Designing a minibinder against the putative quinol monooxygenase YgiN

The site on the bacterial putative quinol monooxygenase YgiN posed a problem of mixed chemistry. A helix presented nonpolar proline, leucine and alanine beside polar glutamines, then ran into an acidic loop and a strand. A binder had to cover nonpolar surface while accommodating groups that are costly to remove from water. All structures and effects on binding described here were computed rather than measured.

Target sequence: MIFVIADIELAEGKQAAFLEAFHQLVPQVLAEDGCIEYGPAVDEETDIPVQVKNGSQIVTVMEKWESVDALKAHLAAPHMTTYREQVADLVKGTTIKVLKPA

Starting minibinder, 74 residues: SALAAAERRFIALFVRFAALIRQERPREARRVAEQLEEILRRFPKLRAKWGEALEGEKKKFERMKERVRRRRNQ

The two are predicted to dock like this:
Amino acid sequence: MIFVIADIELAEGKQAAFLEAFHQLVPQVLAEDGCIEYGPAVDEETDIPVQVKNGSQIVTVMEKWESVDALKAHLAAPHMTTYREQVADLVKGTTIKVLKPA
Amino acid sequence: SALAAAERRFIALFVRFAALIRQERPREARRVAEQLEEILRRFPKLRAKWGEALEGEKKKFERMKERVRRRRNQ
Repeated sequence: MIFVIADIELAEGKQAAFLEAFHQLVPQVLAEDGCIEYGPAVDEETDIPVQVKNGSQIVTVMEKWESVDALKAHLAAPHMTTYREQVADLVKGTTIKVLKPA
Repeated sequence: SALAAAERRFIALFVRFAALIRQERPREARRVAEQLEEILRRFPKLRAKWGEALEGEKKKFERMKERVRRRRNQ
């Protein structure tokens, strides 16, 4: 089992449009072999002093996969290609962290 | 539209179904799966779009029910 944290940087003012498209993607990813968890996240409003906020131009995707091979199959899936085309004008870049339980 | 509203409801229920599977709550997951199937029965365009995804998630549900059953039998 692995953890993936993806940060998706958005064009200014595009969060709502991006999330609408992303919600359409989520069931297709959840149904993939080896997908355990997959969903978008944004800042929670807290008074915790050490909280770092991403701001409205970042959407974080919280993921769990059974293996790196499952993650690789996911990245190559046809619905991911469709998603990338759909959101191309909304997304400035994506970075991921791939982590294992310690 | 009725189709758009049904799709939004399907997506929300699908996410809930996946979460209930992870939480190992089989009775609640079954009730949500029934709601998902009813939406697809009423809207053939949504079955064409989402049917394969729902079948994949139902396979995960069956595996979860088996894990829960095996733990109770140990």

Each variant carried one replacement in the binder and was compared with the template, meaning the best design so far, initially the starting sequence.

1. Ala18Tyr enlarged a residue of binder helix 1 that rested against target Leu30. The replacement was predicted to destabilize the complex severely. No reliable binding arrangement emerged, possibly because a space suited to a methyl group could not hold an aromatic ring.

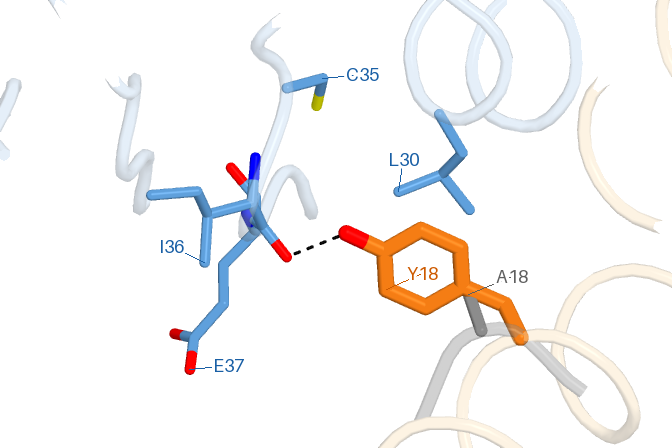
Ala18Tyr, with the old side chain in gray, the new one in orange, and target Leu30, Cys35, Ile36 and Glu37 in blue. Only one of the repeated predictions is pictured each time, with dashes for its possible hydrogen bonds; the text follows the consensus of the predictions, so the two can differ.

2. Lys60Tyr changed a helix 3 lysine that touched target Ala31 and hydrogen-bonded to the backbone of Leu30, Glu32 and Cys35. The variant was expected to be a far weaker binder, and its position on the target was uncertain. A lysine ammonium group can serve several backbone carbonyls at once, which a tyrosine hydroxyl probably could not match.

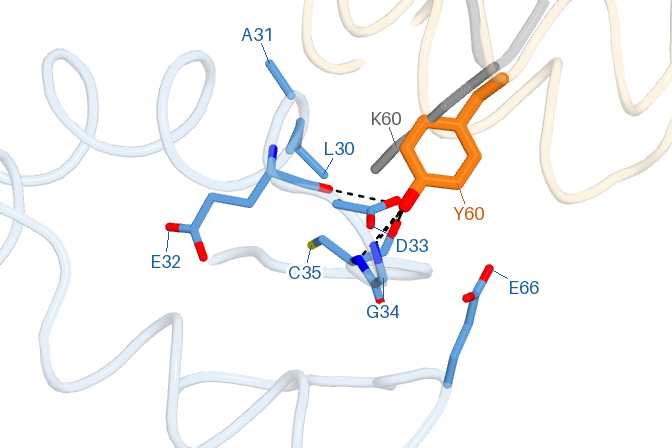
Lys60Tyr beside target Leu30 through Cys35 and Glu66.

3. Phe14Tyr added a hydroxyl to the helix 1 ring that covered target Pro27 and Leu30. The modelled interaction became much weaker, leaving no dependable contacts to inspect. The hydroxyl may have been forced against nonpolar surface without a hydrogen-bonding partner.

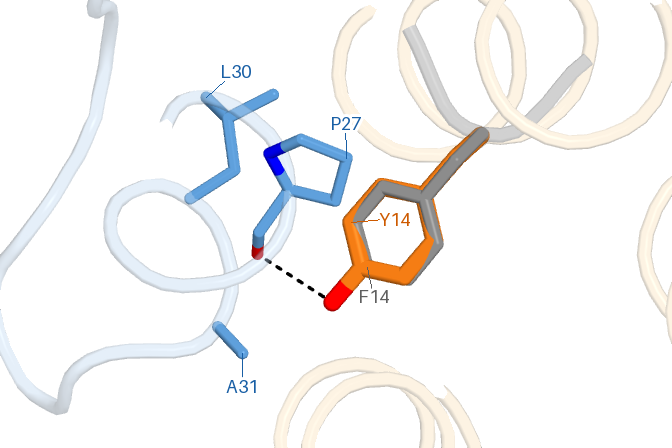
Phe14Tyr with target Pro27, Leu30 and Ala31.

4. Binder Val15, in helix 1, only grazed target Val26 and Leu30. With Val15Phe, the design was predicted to bind far more weakly and could not be placed with confidence. Light contact need not imply spare room, and the ring may have crowded the interface.

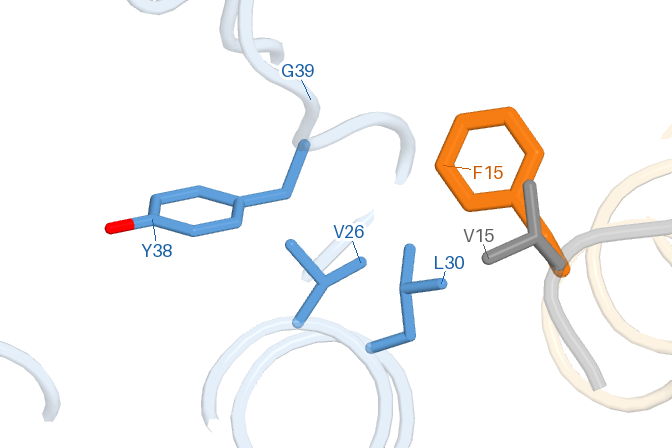
Val15Phe with target Val26, Leu30, Tyr38 and Gly39.

5. Glu57Trp put an indole in place of a helix 3 carboxylate, on a side chain that scarcely reached target Leu30 and Ala31. A large destabilization of the complex was predicted. No trustworthy arrangement was found, suggesting that the rigid double ring was too bulky here.

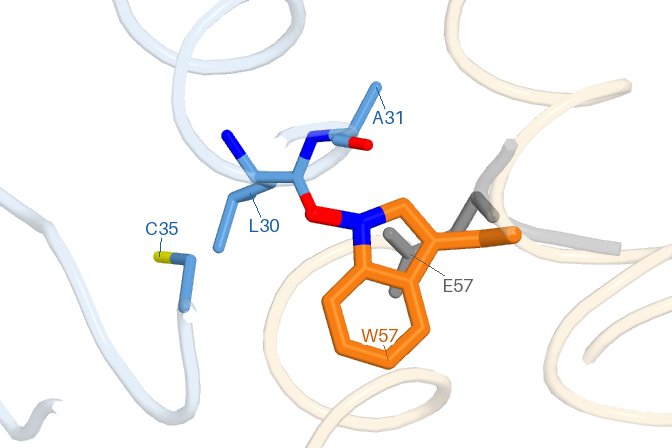
Glu57Trp with target Leu30, Ala31 and Cys35.

6. Glu7Met removed a charge from helix 1, where the glutamate brushed target Gln24. The variant was expected to be a much weaker binder, with no well-defined placement. So faint an original contact did not explain the loss, although a polar neighbor may have suited the glutamine amide.

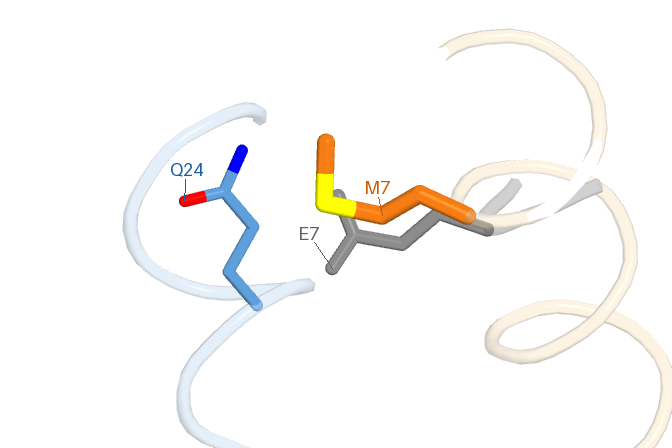
Glu7Met beside target Gln24.

7. Ile11His introduced an imidazole where a helix 1 isoleucine lay against target Gln24 and Pro27. The modelled interaction weakened sharply, and the bound geometry became uncertain. A flat, polar ring was probably a poor substitute for a branched hydrocarbon next to proline.

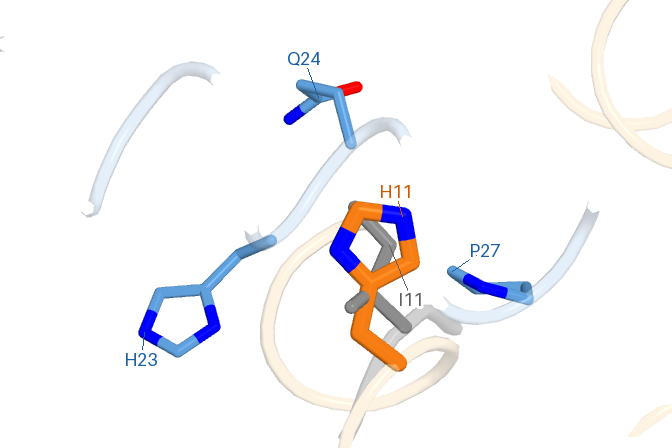
Ile11His with target His23, Gln24 and Pro27.

8. Arg22Phe replaced a helix 1 arginine that lay along target Ile36 and Glu37 and formed a salt bridge with the latter. This variant was predicted to bind much more weakly. The phenylalanine still touched Ile36, and binder Ile11 gained contact with target His23, but the interaction with Glu37 disappeared. Loss of the charge pair was the likely cause.

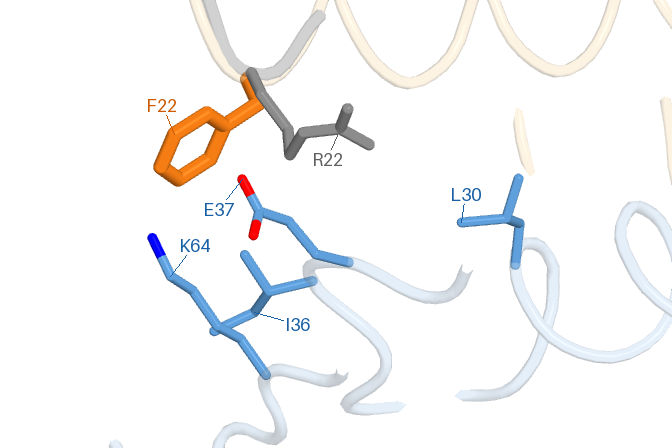
Arg22Phe with target Leu30, Ile36, Glu37 and Lys64.

9. Glu57Met, still on the starting template, changed the glutamate that lay just within reach of target Leu30 and Ala31. It was predicted to stabilize the complex greatly, and the variant became the template. Met57 settled against Leu30, while binder Glu7 gained a hydrogen bond to target Gln24. Slender, flexible methionine could probably cover the leucine in a way that neither charged glutamate nor bulky tryptophan could.

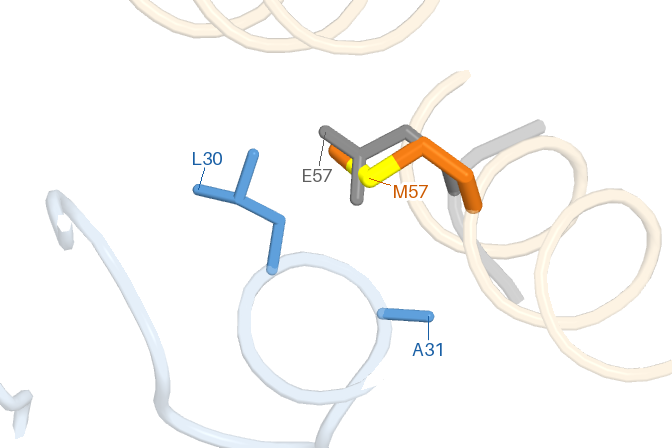
Glu57Met with target Leu30 and Ala31.

10. Glu34Arg reversed a charge in binder helix 2, at a position with no persistent target contact. Predicted binding was essentially unchanged, and the replacement was not kept. The arginine found no lasting partner on the target either, which probably explained the indifference to charge.

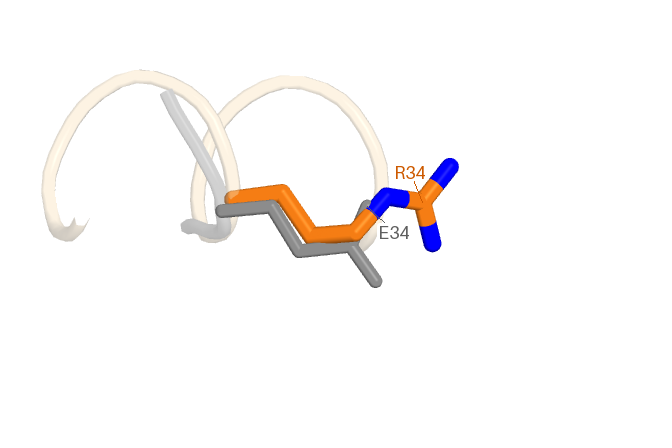
Glu34Arg, with no target residue near enough to show.

11. Ala53Gln lengthened a helix 3 residue that skimmed target Pro27, Gln28 and Ala31. The modelled interaction stayed about as strong, so the template retained alanine. The glutamine did make firmer contact with Gln28 and Ala31, but the cost of ordering and partly desolvating it may have cancelled the benefit.

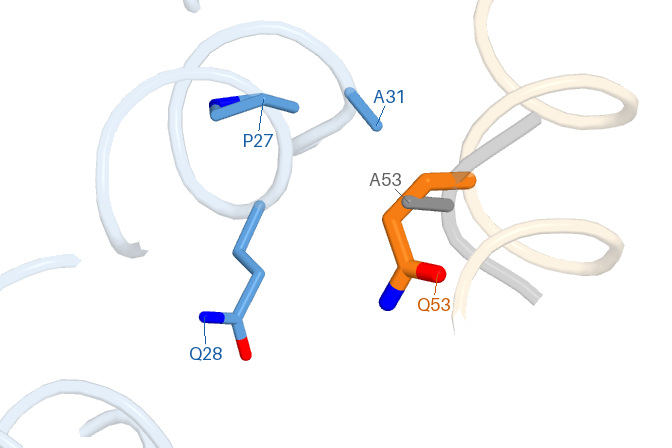
Ala53Gln with target Pro27, Gln28 and Ala31.

12. Gln23Ala shortened a side chain of binder helix 1 that had no regular contact with YgiN. The variant was expected to bind about as tightly as the template and was set aside. Alanine also stayed out of the interface, so this position appeared to contribute little despite adjoining binder Arg22.

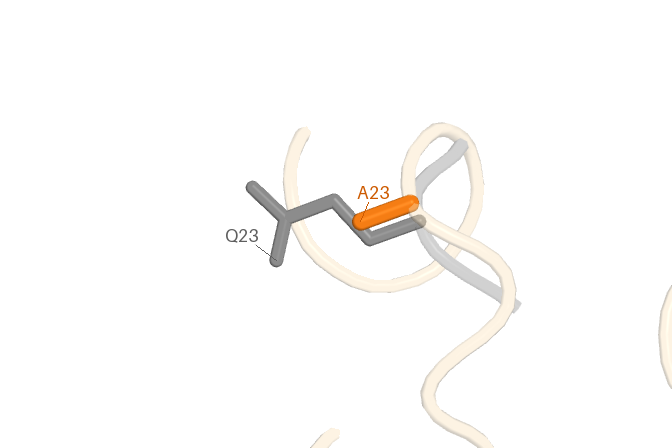
Gln23Ala, with no target residue within drawing range.

13. Trp50Tyr exchanged aromatic residues in helix 3, where the template's tryptophan leaned on target Gln24 and Pro27. The variant was predicted to bind more tightly and became the template, carrying Met57 with it. Tyr50 kept both partners, while binder Glu7 traded its hydrogen bond to Gln24 for packing against that residue. The smaller ring may have fitted more comfortably, although the contacts alone did not explain the gain.

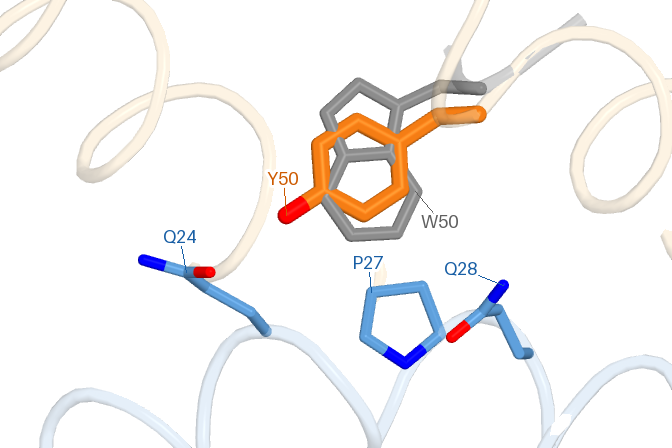
Trp50Tyr with target Gln24, Pro27 and Gln28.

14. Arg8Lys preserved a positive charge at a helix 1 position that lacked a stable partner on the target. The predicted stability of the complex hardly moved, and arginine was retained. Lysine likewise made no sustained contact, consistent with a conservative exchange outside the binding face.

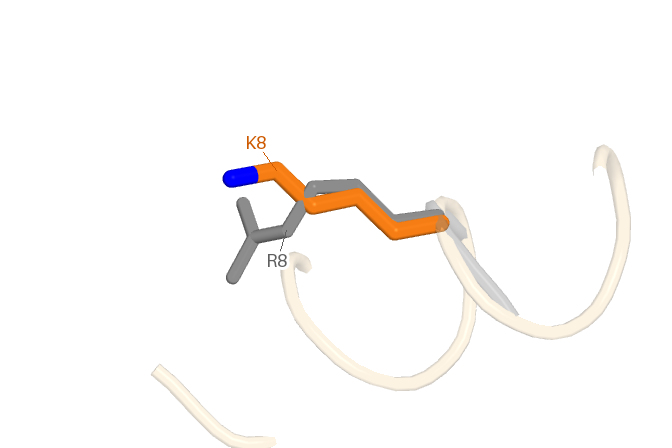
Arg8Lys, with no target residue close enough to appear.

15. Ile11His was tried on the template containing Tyr50 and Met57, in which the isoleucine touched target His23, Gln24 and Pro27. Once again, a far weaker binder was expected. Histidine kept His23 and Gln24 but lost Pro27, which binder Ala53 now contacted. Target Gln24 also lost its packing with binder Glu7 and its hydrogen bond from binder Lys49. Both tests suggested that isoleucine's shape and nonpolar character helped to seat this end of the interface.

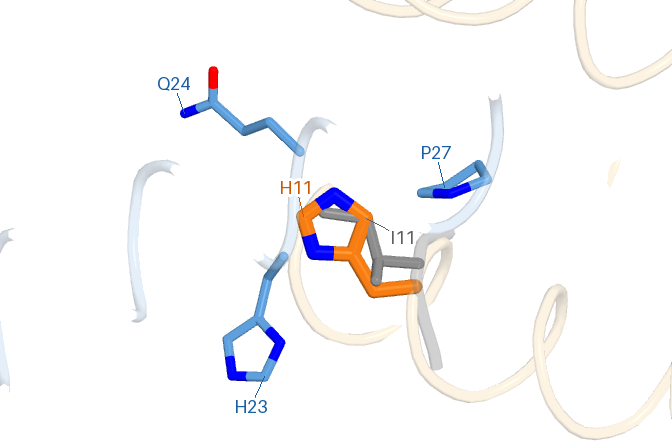
Ile11His in the design carrying Tyr50 and Met57, with target His23, Gln24 and Pro27.

16. Glu55Gly removed a helix 3 side chain that did not consistently reach the target. The modelled interaction was much the same, and the template stood. Glycine made no lasting contact either. It often loosens helices, but any such effect seemed too small here to alter predicted binding.

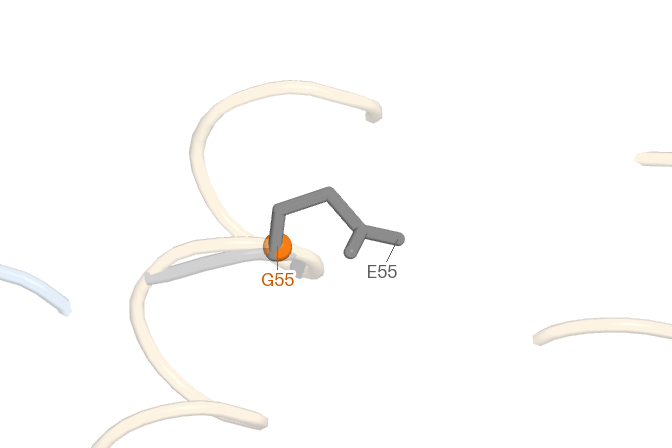
Glu55Gly, with no target residue nearby to draw.

The best design overall was variant 13, which combined Glu57Met with Trp50Tyr. It was predicted to bind far more tightly than the starting minibinder, and its interface was modelled with confidence.

Final sequence: SALAAAERRFIALFVRFAALIRQERPREARRVAEQLEEILRRFPKLRAKYGEALEGMKKKFERMKERVRRRRNQ

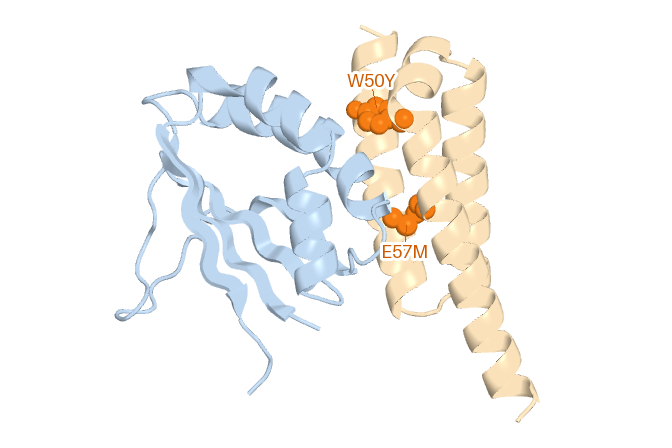
The final complex, with YgiN in pale blue, the binder in pale orange, and the side chains introduced by Trp50Tyr and Glu57Met as orange spheres.

The predictions favored a closely fitted nonpolar cover for target Pro27 and Leu30. On the binder, this meant branched isoleucine at position 11, phenylalanine at 14, small alanine at 18 and flexible methionine at 57. At position 50, against target Gln24 and Pro27, tyrosine was preferred to tryptophan.

Around that patch, the predictions favored polar partners, notably binder Lys60 for the target backbone at the end of the helix and in the adjoining loop, and binder Arg22 for target Glu37. In the final model, binder Glu7 and Lys49 also contacted target Gln24, and binder Arg63 formed a salt bridge with target Asp33, although Lys49 and Arg63 were never tested by replacement.

The predictions argued against large rings at binder positions 15, 18 and 57, against histidine at 11 or tyrosine at 14, and against trading the charges at 7, 22 and 60 for the hydrophobic or aromatic residues tried. The replacements outside the interface made little difference to computed binding.